The target was a DUF1878 family protein from Bacillaceae, with the sequence: MEAIHKRLDKIEFHMRLLAKMKEEGEYPFYRMVIEQGLTEEELIEVYKLCAEVNKKMHEQVEEGLLSRSSLLTHFVGMLNIKLDPLSTIRAIQAQEKLYQELMETLLKVSPYR

The starting antibody Fv, numbered sequentially along each chain, was: VH: QVQLQESGPGLVKPSETLSLTCTVSGFSVSSDWWHWVRQAPGKGLEWLGVIYSDGSADYNTPFTSRLTISVDTSKNQFSLKLSSVTAADTAVYYCARNYERAFDHWGQGTLVTVSS VL: EIVLTQSPDFQSVTPKEKVTITCRASQSVGLLLHWYQQKPDQSPKLLIKHISILESGIPSRFSGSGSGTDFTLTINSLEAEDAATYYCQQFNKLPITFGQGTKLEIK

A model of the two together, with the target as the first chain:
Amino acid sequence: MEAIHKRLDKIEFHMRLLAKMKEEGEYPFYRMVIEQGLTEEELIEVYKLCAEVNKKMHEQVEEGLLSRSSLLTHFVGMLNIKLDPLSTIRAIQAQEKLYQELMETLLKVSPYR
Amino acid sequence: QVQLQESGPGLVKPSETLSLTCTVSGFSVSSDWWHWVRQAPGKGLEWLGVIYSDGSADYNTPFTSRLTISVDTSKNQFSLKLSSVTAADTAVYYCARNYERAFDHWGQGTLVTVSS
Amino acid sequence: EIVLTQSPDFQSVTPKEKVTITCRASQSVGLLLHWYQQKPDQSPKLLIKHISILESGIPSRFSGSGSGTDFTLTINSLEAEDAATYYCQQFNKLPITFGQGTKLEIK
């Protein structure tokens, strides 16, 4: 690929622009994705996991059988190996309104409480 | 009902390649992560590597140059090849299923002896 | 690499007594600490996953506890069938590591 170094230069420039974007706290999860080198497919799979566990949480609430530890066990056990579970939960909580309630629920479980 | 069964030669000559296959039944090999673990006679458990559902793998540091783990989805199997074996590679070899990062199902194990 | 150190290496125990096995990690393993039982000439069997969650079919006399780097497997009333070697395992970080094992024998 004759243009590989040019594509990399462009990507690096865009990454520098993204790093200059406002306040680190606006996109803490995307920062982790970048720093840990997740691919787009890996990021999609993390969001699929969030959706799966979120759905299970709401089903458990509807049935009156909420088990926070089972949700945390599944999330941590299925999470991409590149991502630290506690840091990821906090980062997604801060970035994704859709999963804010889920992440709050997971953070109520020892040892993360 | 998930079941795992290791198969392969029980005797391998030094410097040759150890080749084992784990046949999975009751579960799709493409749905989970799969591990190889070995245990030298009278010794503890040693993790060798994992193959992920996307076909990529990670290996324990001492084995990165000699070990290959692969999957055959058409046969519902995953395999181990360990090259350039020595007597130190004599062990019982186990395959195991990963669920939530725990090994909830194990094969019965197969002894592989490395001897001239 | 996270080193897991079990204590004791070996214990001879009278039936119906309480047994405690410890596992200390060289760095934090979060929730990702598991316990396996291995009887002679058998495969390891998952007892407890994620520190304290009993696997289906495991007797309630088994329990797990701990956090961070210090973990404990407890057998509250030892049965003869519990004579085995016990391993802790972490999967918080690669490479996956096991403790050296603790062998329990019945007096």

Nothing was measured in the laboratory; every structure and every effect described here was a computational prediction.

The first mutant carried heavy-chain Glu100→Gln in CDR-H3, and should this replacement be made, recognition of the target was predicted to deteriorate. The amide kept the size of glutamate while removing its charge. Neither the mutant nor its parent, the best design so far, could be placed reliably on the target, so no contact explained the loss.

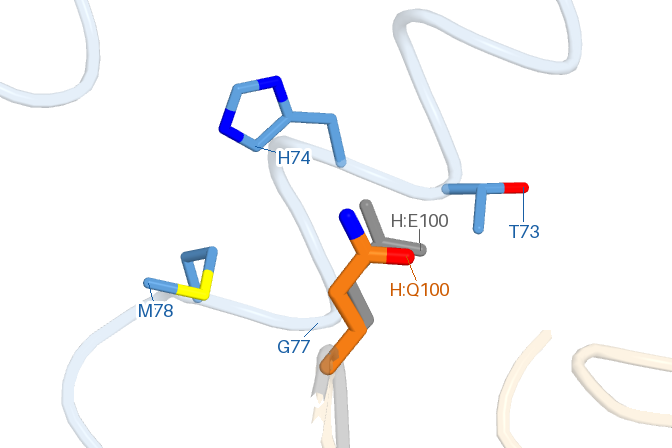
Heavy-chain Glu100→Gln, with the old side chain in gray, the new one in orange, and target Thr73, His74, Gly77 and Met78 in blue. Throughout, dashed lines are the polar contacts of just the one model drawn; the text counts only contacts that most of the models share.

When it came to heavy-chain Asn98→Gln, also in CDR-H3, predicted binding got worse. The side chain grew by one methylene group, but its position against the target was uncertain both before and after.

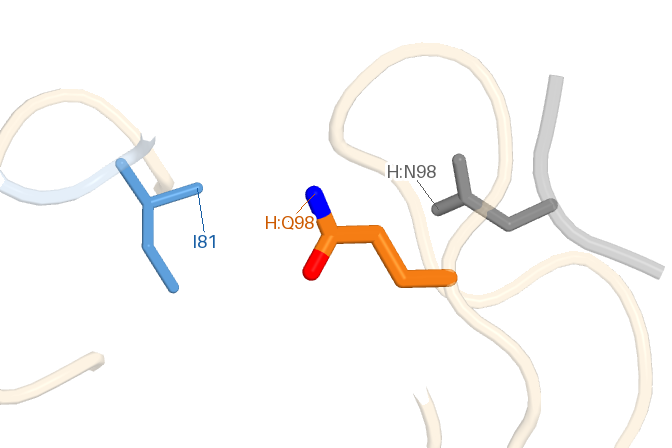
Heavy-chain Asn98→Gln, shown with target Ile81.

Heavy-chain Glu100→Leu was flagged in the prediction as probably binding more loosely than the parent. A hydrophobic side chain thus failed to help, as the neutral amide had, and again no dependable binding mode emerged.

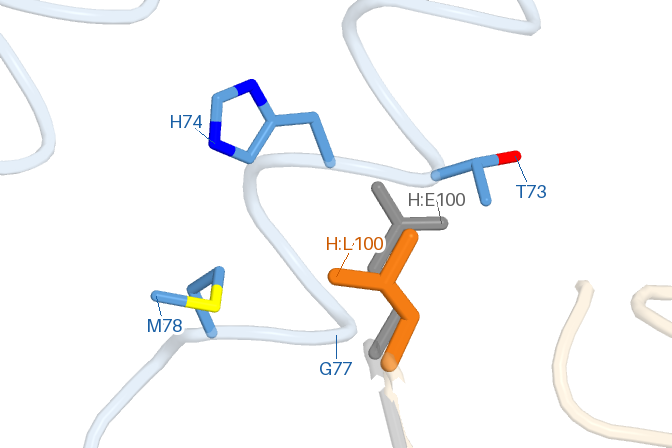
Heavy-chain Glu100→Leu, shown with target Thr73, His74, Gly77 and Met78.

Should light-chain Ile53→Trp in CDR-L2 and Phe91→Pro in CDR-L3 be made together, recognition was expected to decline. One added bulk and the other traded an aromatic ring for a constrained backbone, but their effects could not be separated or traced to contacts.

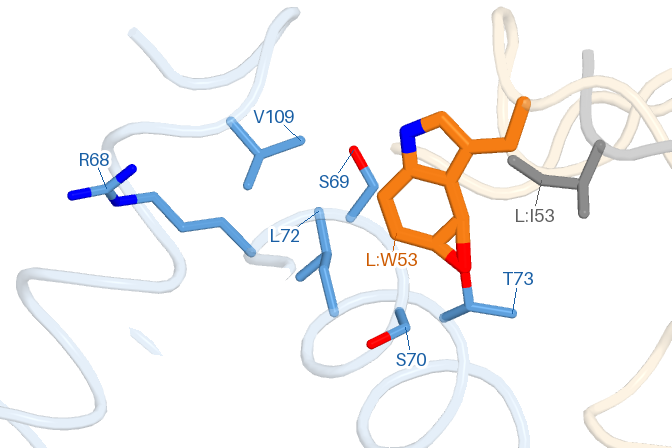
Light-chain Ile53→Trp, shown with target Arg68, Ser69, Ser70, Leu72, Thr73 and Val109.

As for heavy-chain Glu100→Arg with light-chain Leu32→Phe in CDR-L1, computed binding weakened. The pair reversed a charge and enlarged a hydrophobic side chain, leaving the arrangement of the complex unresolved.

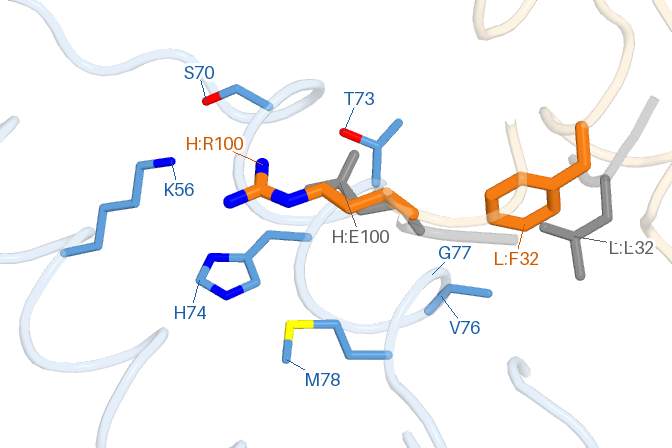
Heavy-chain Glu100→Arg and light-chain Leu32→Phe, with target residues including Thr73, His74, Val76 and Gly77.

The mutant combining heavy-chain Tyr99→Trp and Arg101→Pro was modelled as probably looser than the parent. Proline removed a positive charge and may have restricted CDR-H3 near the enlarged ring, although the structures were too uncertain to establish a cause.

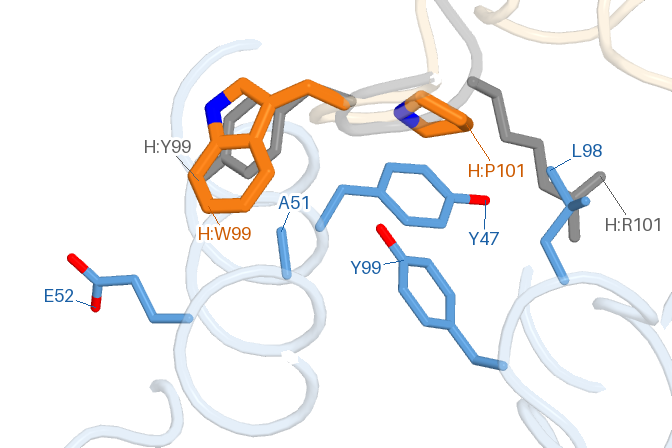
Heavy-chain Tyr99→Trp and Arg101→Pro, with the parent overlaid on the mutant's pose, beside target Tyr47, Ala51, Glu52, Leu98 and Tyr99.

Were heavy-chain Tyr99→His made alone, recognition was predicted to suffer. The ring became smaller and more polar, and there were no trustworthy contacts to interpret.

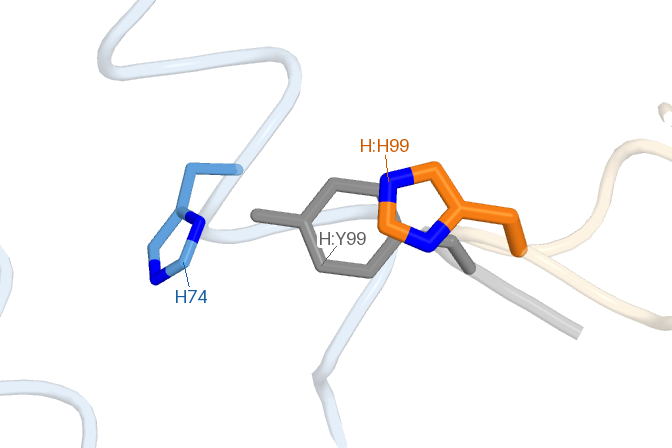
Heavy-chain Tyr99→His, shown with target His74.

In the case of heavy-chain Glu100→Asp with light-chain Leu32→Val, predicted binding worsened. Both replacements shortened a side chain while preserving its character, and the antibody still had no well-defined placement.

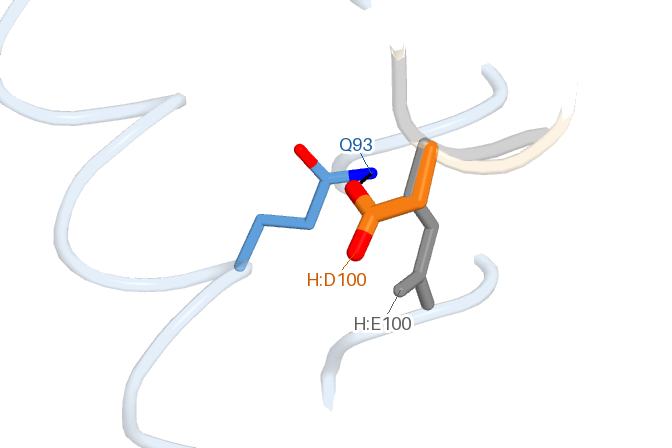
Heavy-chain Glu100→Asp, with the parent overlaid on the mutant's pose, beside target Gln93.

Heavy-chain Arg101→Met was marked as likely to give a looser predicted complex than the parent. Methionine retained a long, flexible chain without the charge or hydrogen-bond donors of arginine, but neither structure showed reliably what those groups might contact.

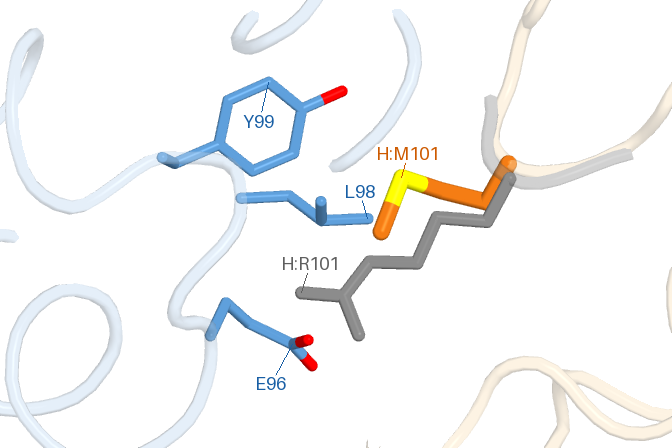
Heavy-chain Arg101→Met, with the parent overlaid on the mutant's pose, beside target Glu96, Leu98 and Tyr99.

Should heavy-chain Glu100→Gly be paired with light-chain Ile53→Val, recognition was expected to deteriorate. Both removed side-chain atoms, and glycine may have made CDR-H3 more flexible, though the uncertain models offered no explanation.

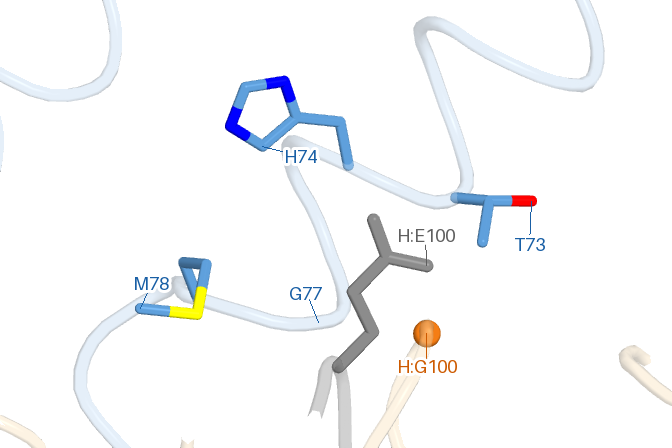
Heavy-chain Glu100→Gly, shown with target Thr73, His74, Gly77 and Met78.

When it came to heavy-chain Arg101→Phe with light-chain Ile53→Leu, modelled binding got worse. An aromatic ring replaced a cation alongside a conservative aliphatic exchange, without producing a credible interface. The starting design therefore remained the parent.

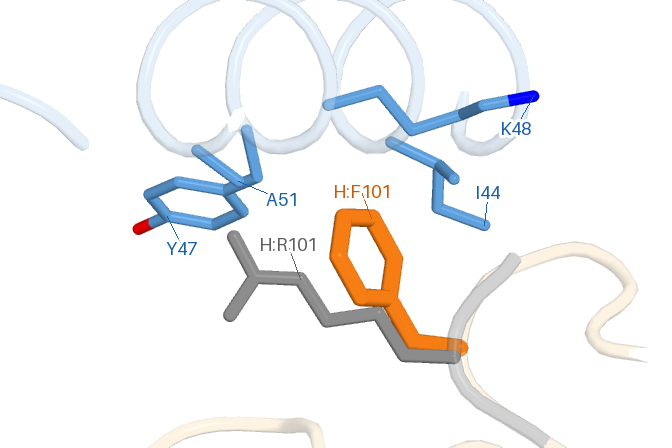
Heavy-chain Arg101→Phe, with the parent overlaid on the mutant's pose, beside target Ile44, Tyr47, Lys48 and Ala51.

Heavy-chain Tyr52→Gln in CDR-H2, together with light-chain Lys93→Arg in CDR-L3, was flagged in the prediction as probably tighter than the parent. Unlike the parent, this mutant could be placed on the target with some confidence. Light-chain Arg93 formed a salt bridge with target Asp84, in a loop, whereas heavy-chain Gln52 only grazed target Glu42. A guanidinium group pairs well with a carboxylate and may have helped to anchor the antibody, but removal of the bulky tyrosine could also have mattered. Both replacements were carried forward.

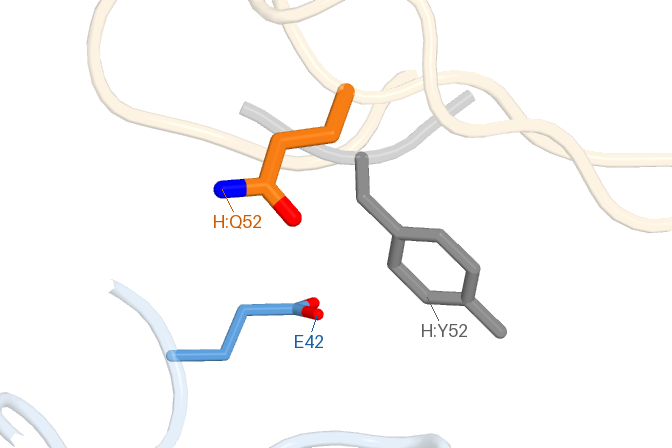
Heavy-chain Tyr52→Gln, with the parent overlaid on the mutant's pose, beside target Glu42.

Should heavy-chain Trp33→Asp in CDR-H1 and light-chain Gly30→Phe in CDR-L1 be added, recognition was predicted to improve. Light-chain Gly30 had made only glancing contact with target Pro111 and Tyr112, while the phenylalanine lay against a largely hydrophobic patch of target Leu72, Val76, Pro85, Leu86, Ile89 and Tyr112. Heavy-chain Trp33 had rested on target Ile81, which the aspartate scarcely reached.

Other contacts shifted as well. Heavy-chain Gln52 now packed against target Ile81, heavy-chain Arg101 ceased to do so, and light-chain Leu31 lost its packing with target Pro111. Burial of the hydrophobic patch and rearrangement around target Ile81 were both plausible sources of the gain, and neither replacement could be credited alone. Both entered the parent.

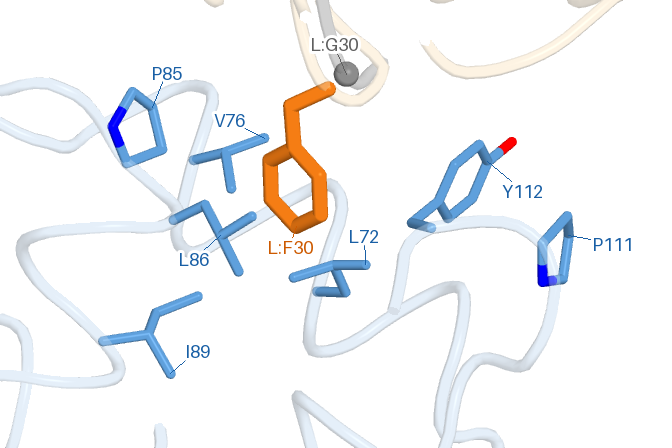
Light-chain Gly30→Phe, shown with target Leu72, Val76, Pro85, Leu86, Ile89, Pro111 and Tyr112.

As for heavy-chain Asp54→Ala in CDR-H2 with light-chain Asn92→Leu in CDR-L3, predicted binding weakened. Heavy-chain Asp54 had sat close to the like charge of target Glu42, whereas alanine merely brushed target Glu41. Light-chain Asn92 had hydrogen-bonded to target Asp84, and leucine instead leaned on target Pro85. New hydrogen bonds also appeared between heavy-chain Glu100 and target His74, and between the backbones of heavy-chain Arg101 and target Gly77. Depriving target Asp84 of a polar partner may have outweighed these gains and the relief of repulsion, although the pairing left this uncertain. Neither replacement was kept.

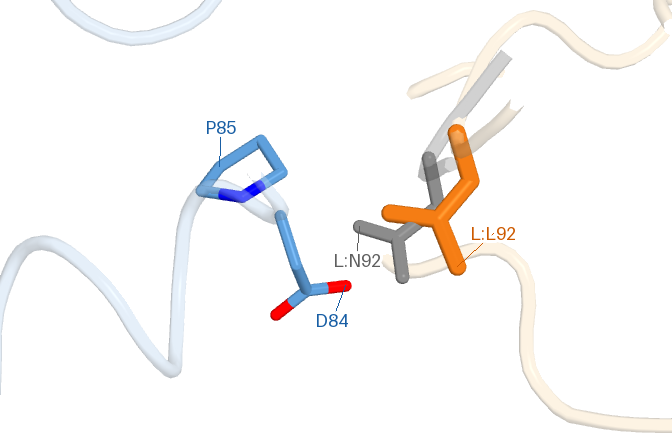
Light-chain Asn92→Leu, shown with target Asp84 and Pro85.

Heavy-chain Glu100→Tyr was modelled as probably tighter than the parent. Glutamate had packed only against target Gly77, whereas tyrosine extended over Thr73, His74, Gly77 and Met78 of the target helix and hydrogen-bonded to His74. Glycine leaves an open spot on a helix surface, which probably suited a flat ring with a polar tip. Glutamine and leucine had both been unfavorable here, suggesting that loss of charge or added hydrophobicity was not enough. However, they had been tried in the poorly placed starting design, as had arginine, aspartate and glycine in double mutants, so the comparison was indirect. The tyrosine was retained.

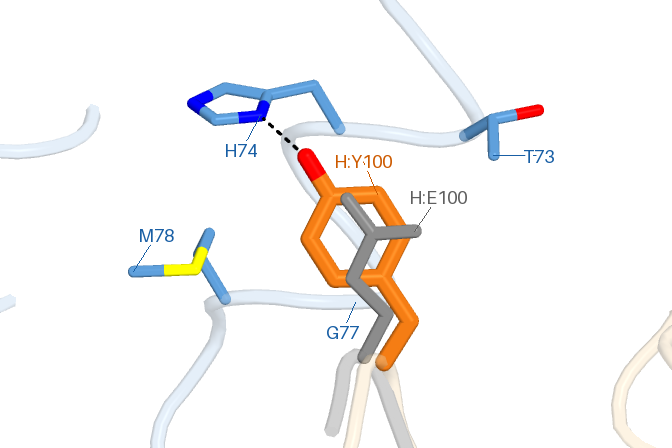
Heavy-chain Glu100→Tyr, shown with target Thr73, His74, Gly77 and Met78.

Were heavy-chain Asp54→Ser introduced, recognition was expected to improve. Where aspartate had brought a negative charge close to target Glu42, serine packed against that residue and formed a hydrogen bond with it. Neighboring heavy-chain Ser56 gained a hydrogen bond to the same glutamate. The likely explanation was that a repulsive group had given way to a small donor. Alanine had also removed the charge, but it lacked a hydroxyl and had been accompanied by a light-chain replacement. The serine mutant became the parent.

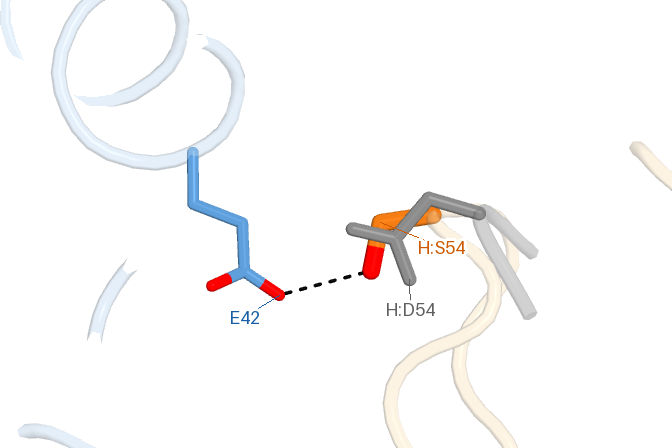
Heavy-chain Asp54→Ser, shown with target Glu42.

When it came to heavy-chain Arg101→Trp, predicted binding got far worse. In the parent, the arginine hydrogen-bonded to the backbone of target Val76, Leu79, Asn80 and Leu83 and lay against target Gly77 and Pro85. With tryptophan, the antibody could no longer be positioned reliably. Backbone carbonyls are often exposed where a helix gives way to a loop, and a rigid indole with a single donor probably could not satisfy them as the guanidinium group had. Methionine, proline and phenylalanine, all present here in earlier unfavorable mutants, likewise lacked that capacity. The arginine was kept.

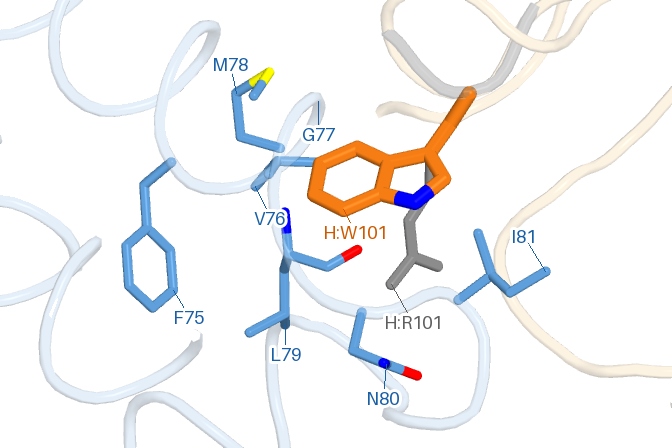
Heavy-chain Arg101→Trp, with the mutant overlaid on the parent's pose, beside target residues Phe75 to Ile81.

Heavy-chain Asp58→Thr in CDR-H2, combined with light-chain Phe30→Ala, was flagged as probably indistinguishable from the parent in predicted binding. Either side chain at heavy-chain position 58 made only marginal contact with target Lys82. Light-chain Phe30 had covered target Leu72, Val76, Pro85, Leu86 and Ser110, whereas alanine rested on target Tyr112. The contacts did not explain why so much packing could be lost without evident cost. Either the ring mattered less than it appeared to, or the threonine compensated. The parent was left unchanged.

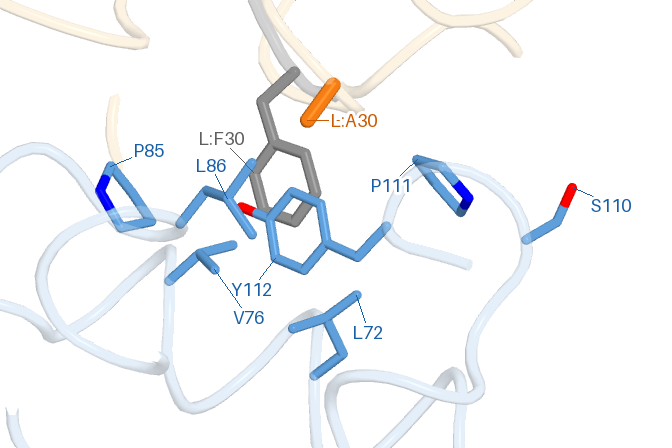
Light-chain Phe30→Ala, shown with target Leu72, Val76, Pro85, Leu86, Ser110, Pro111 and Tyr112.

The best design overall carried heavy-chain Trp33→Asp, Tyr52→Gln, Asp54→Ser and Glu100→Tyr, together with light-chain Gly30→Phe and Lys93→Arg. Its predicted binding was far better than that of the starting design, although its interface was modelled with only moderate confidence.

Its sequence was: VH: QVQLQESGPGLVKPSETLSLTCTVSGFSVSSDDWHWVRQAPGKGLEWLGVIQSSGSADYNTPFTSRLTISVDTSKNQFSLKLSSVTAADTAVYYCARNYYRAFDHWGQGTLVTVSS VL: EIVLTQSPDFQSVTPKEKVTITCRASQSVFLLLHWYQQKPDQSPKLLIKHISILESGIPSRFSGSGSGTDFTLTINSLEAEDAATYYCQQFNRLPITFGQGTKLEIK

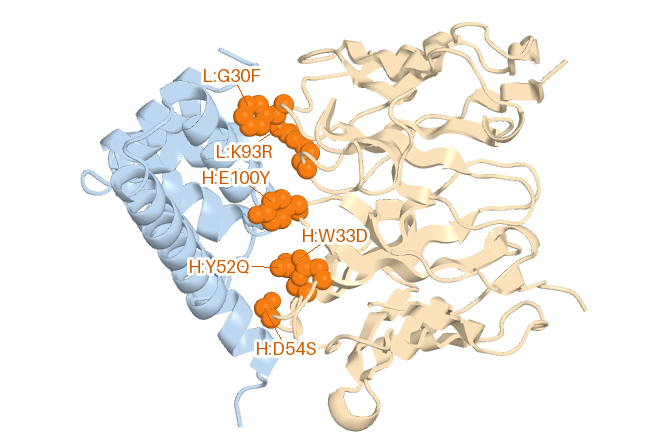
The whole final complex, with the target in pale blue, the antibody in pale orange, and side chains that differ from the start as orange spheres.

Taken together, the predictions favored a binder that engaged the target from Leu72 to Leu86, across a helix end and the following loop. The clearest preference was for arginine at heavy-chain position 101, donating hydrogen bonds to the target backbone. Beside it, tyrosine was favored at heavy-chain position 100, covering the helix around target Gly77 and bonding to target His74. The target's acidic residues were best met by donors or positive charge: heavy-chain Ser54 and Ser56 at Glu42, and light-chain Asn92 and Arg93 at Asp84, although the light-chain evidence came only from double mutants.

Packing completed the modelled interface. Target Ile81 was surrounded by light-chain Phe91 and Leu94 and by heavy-chain Val50 and Gln52, the last of which also hydrogen-bonded to target Asn80. Nonpolar side chains at light-chain positions 30 to 32 covered the patch around target Leu72, Val76 and Pro85, though a large ring at position 30 was not shown to be necessary. The predictions argued against replacing heavy-chain Arg101 with a hydrophobic or aromatic residue, against placing a carboxylate next to target Glu42 and, more tentatively, against exchanging a polar partner of target Asp84 for a nonpolar one.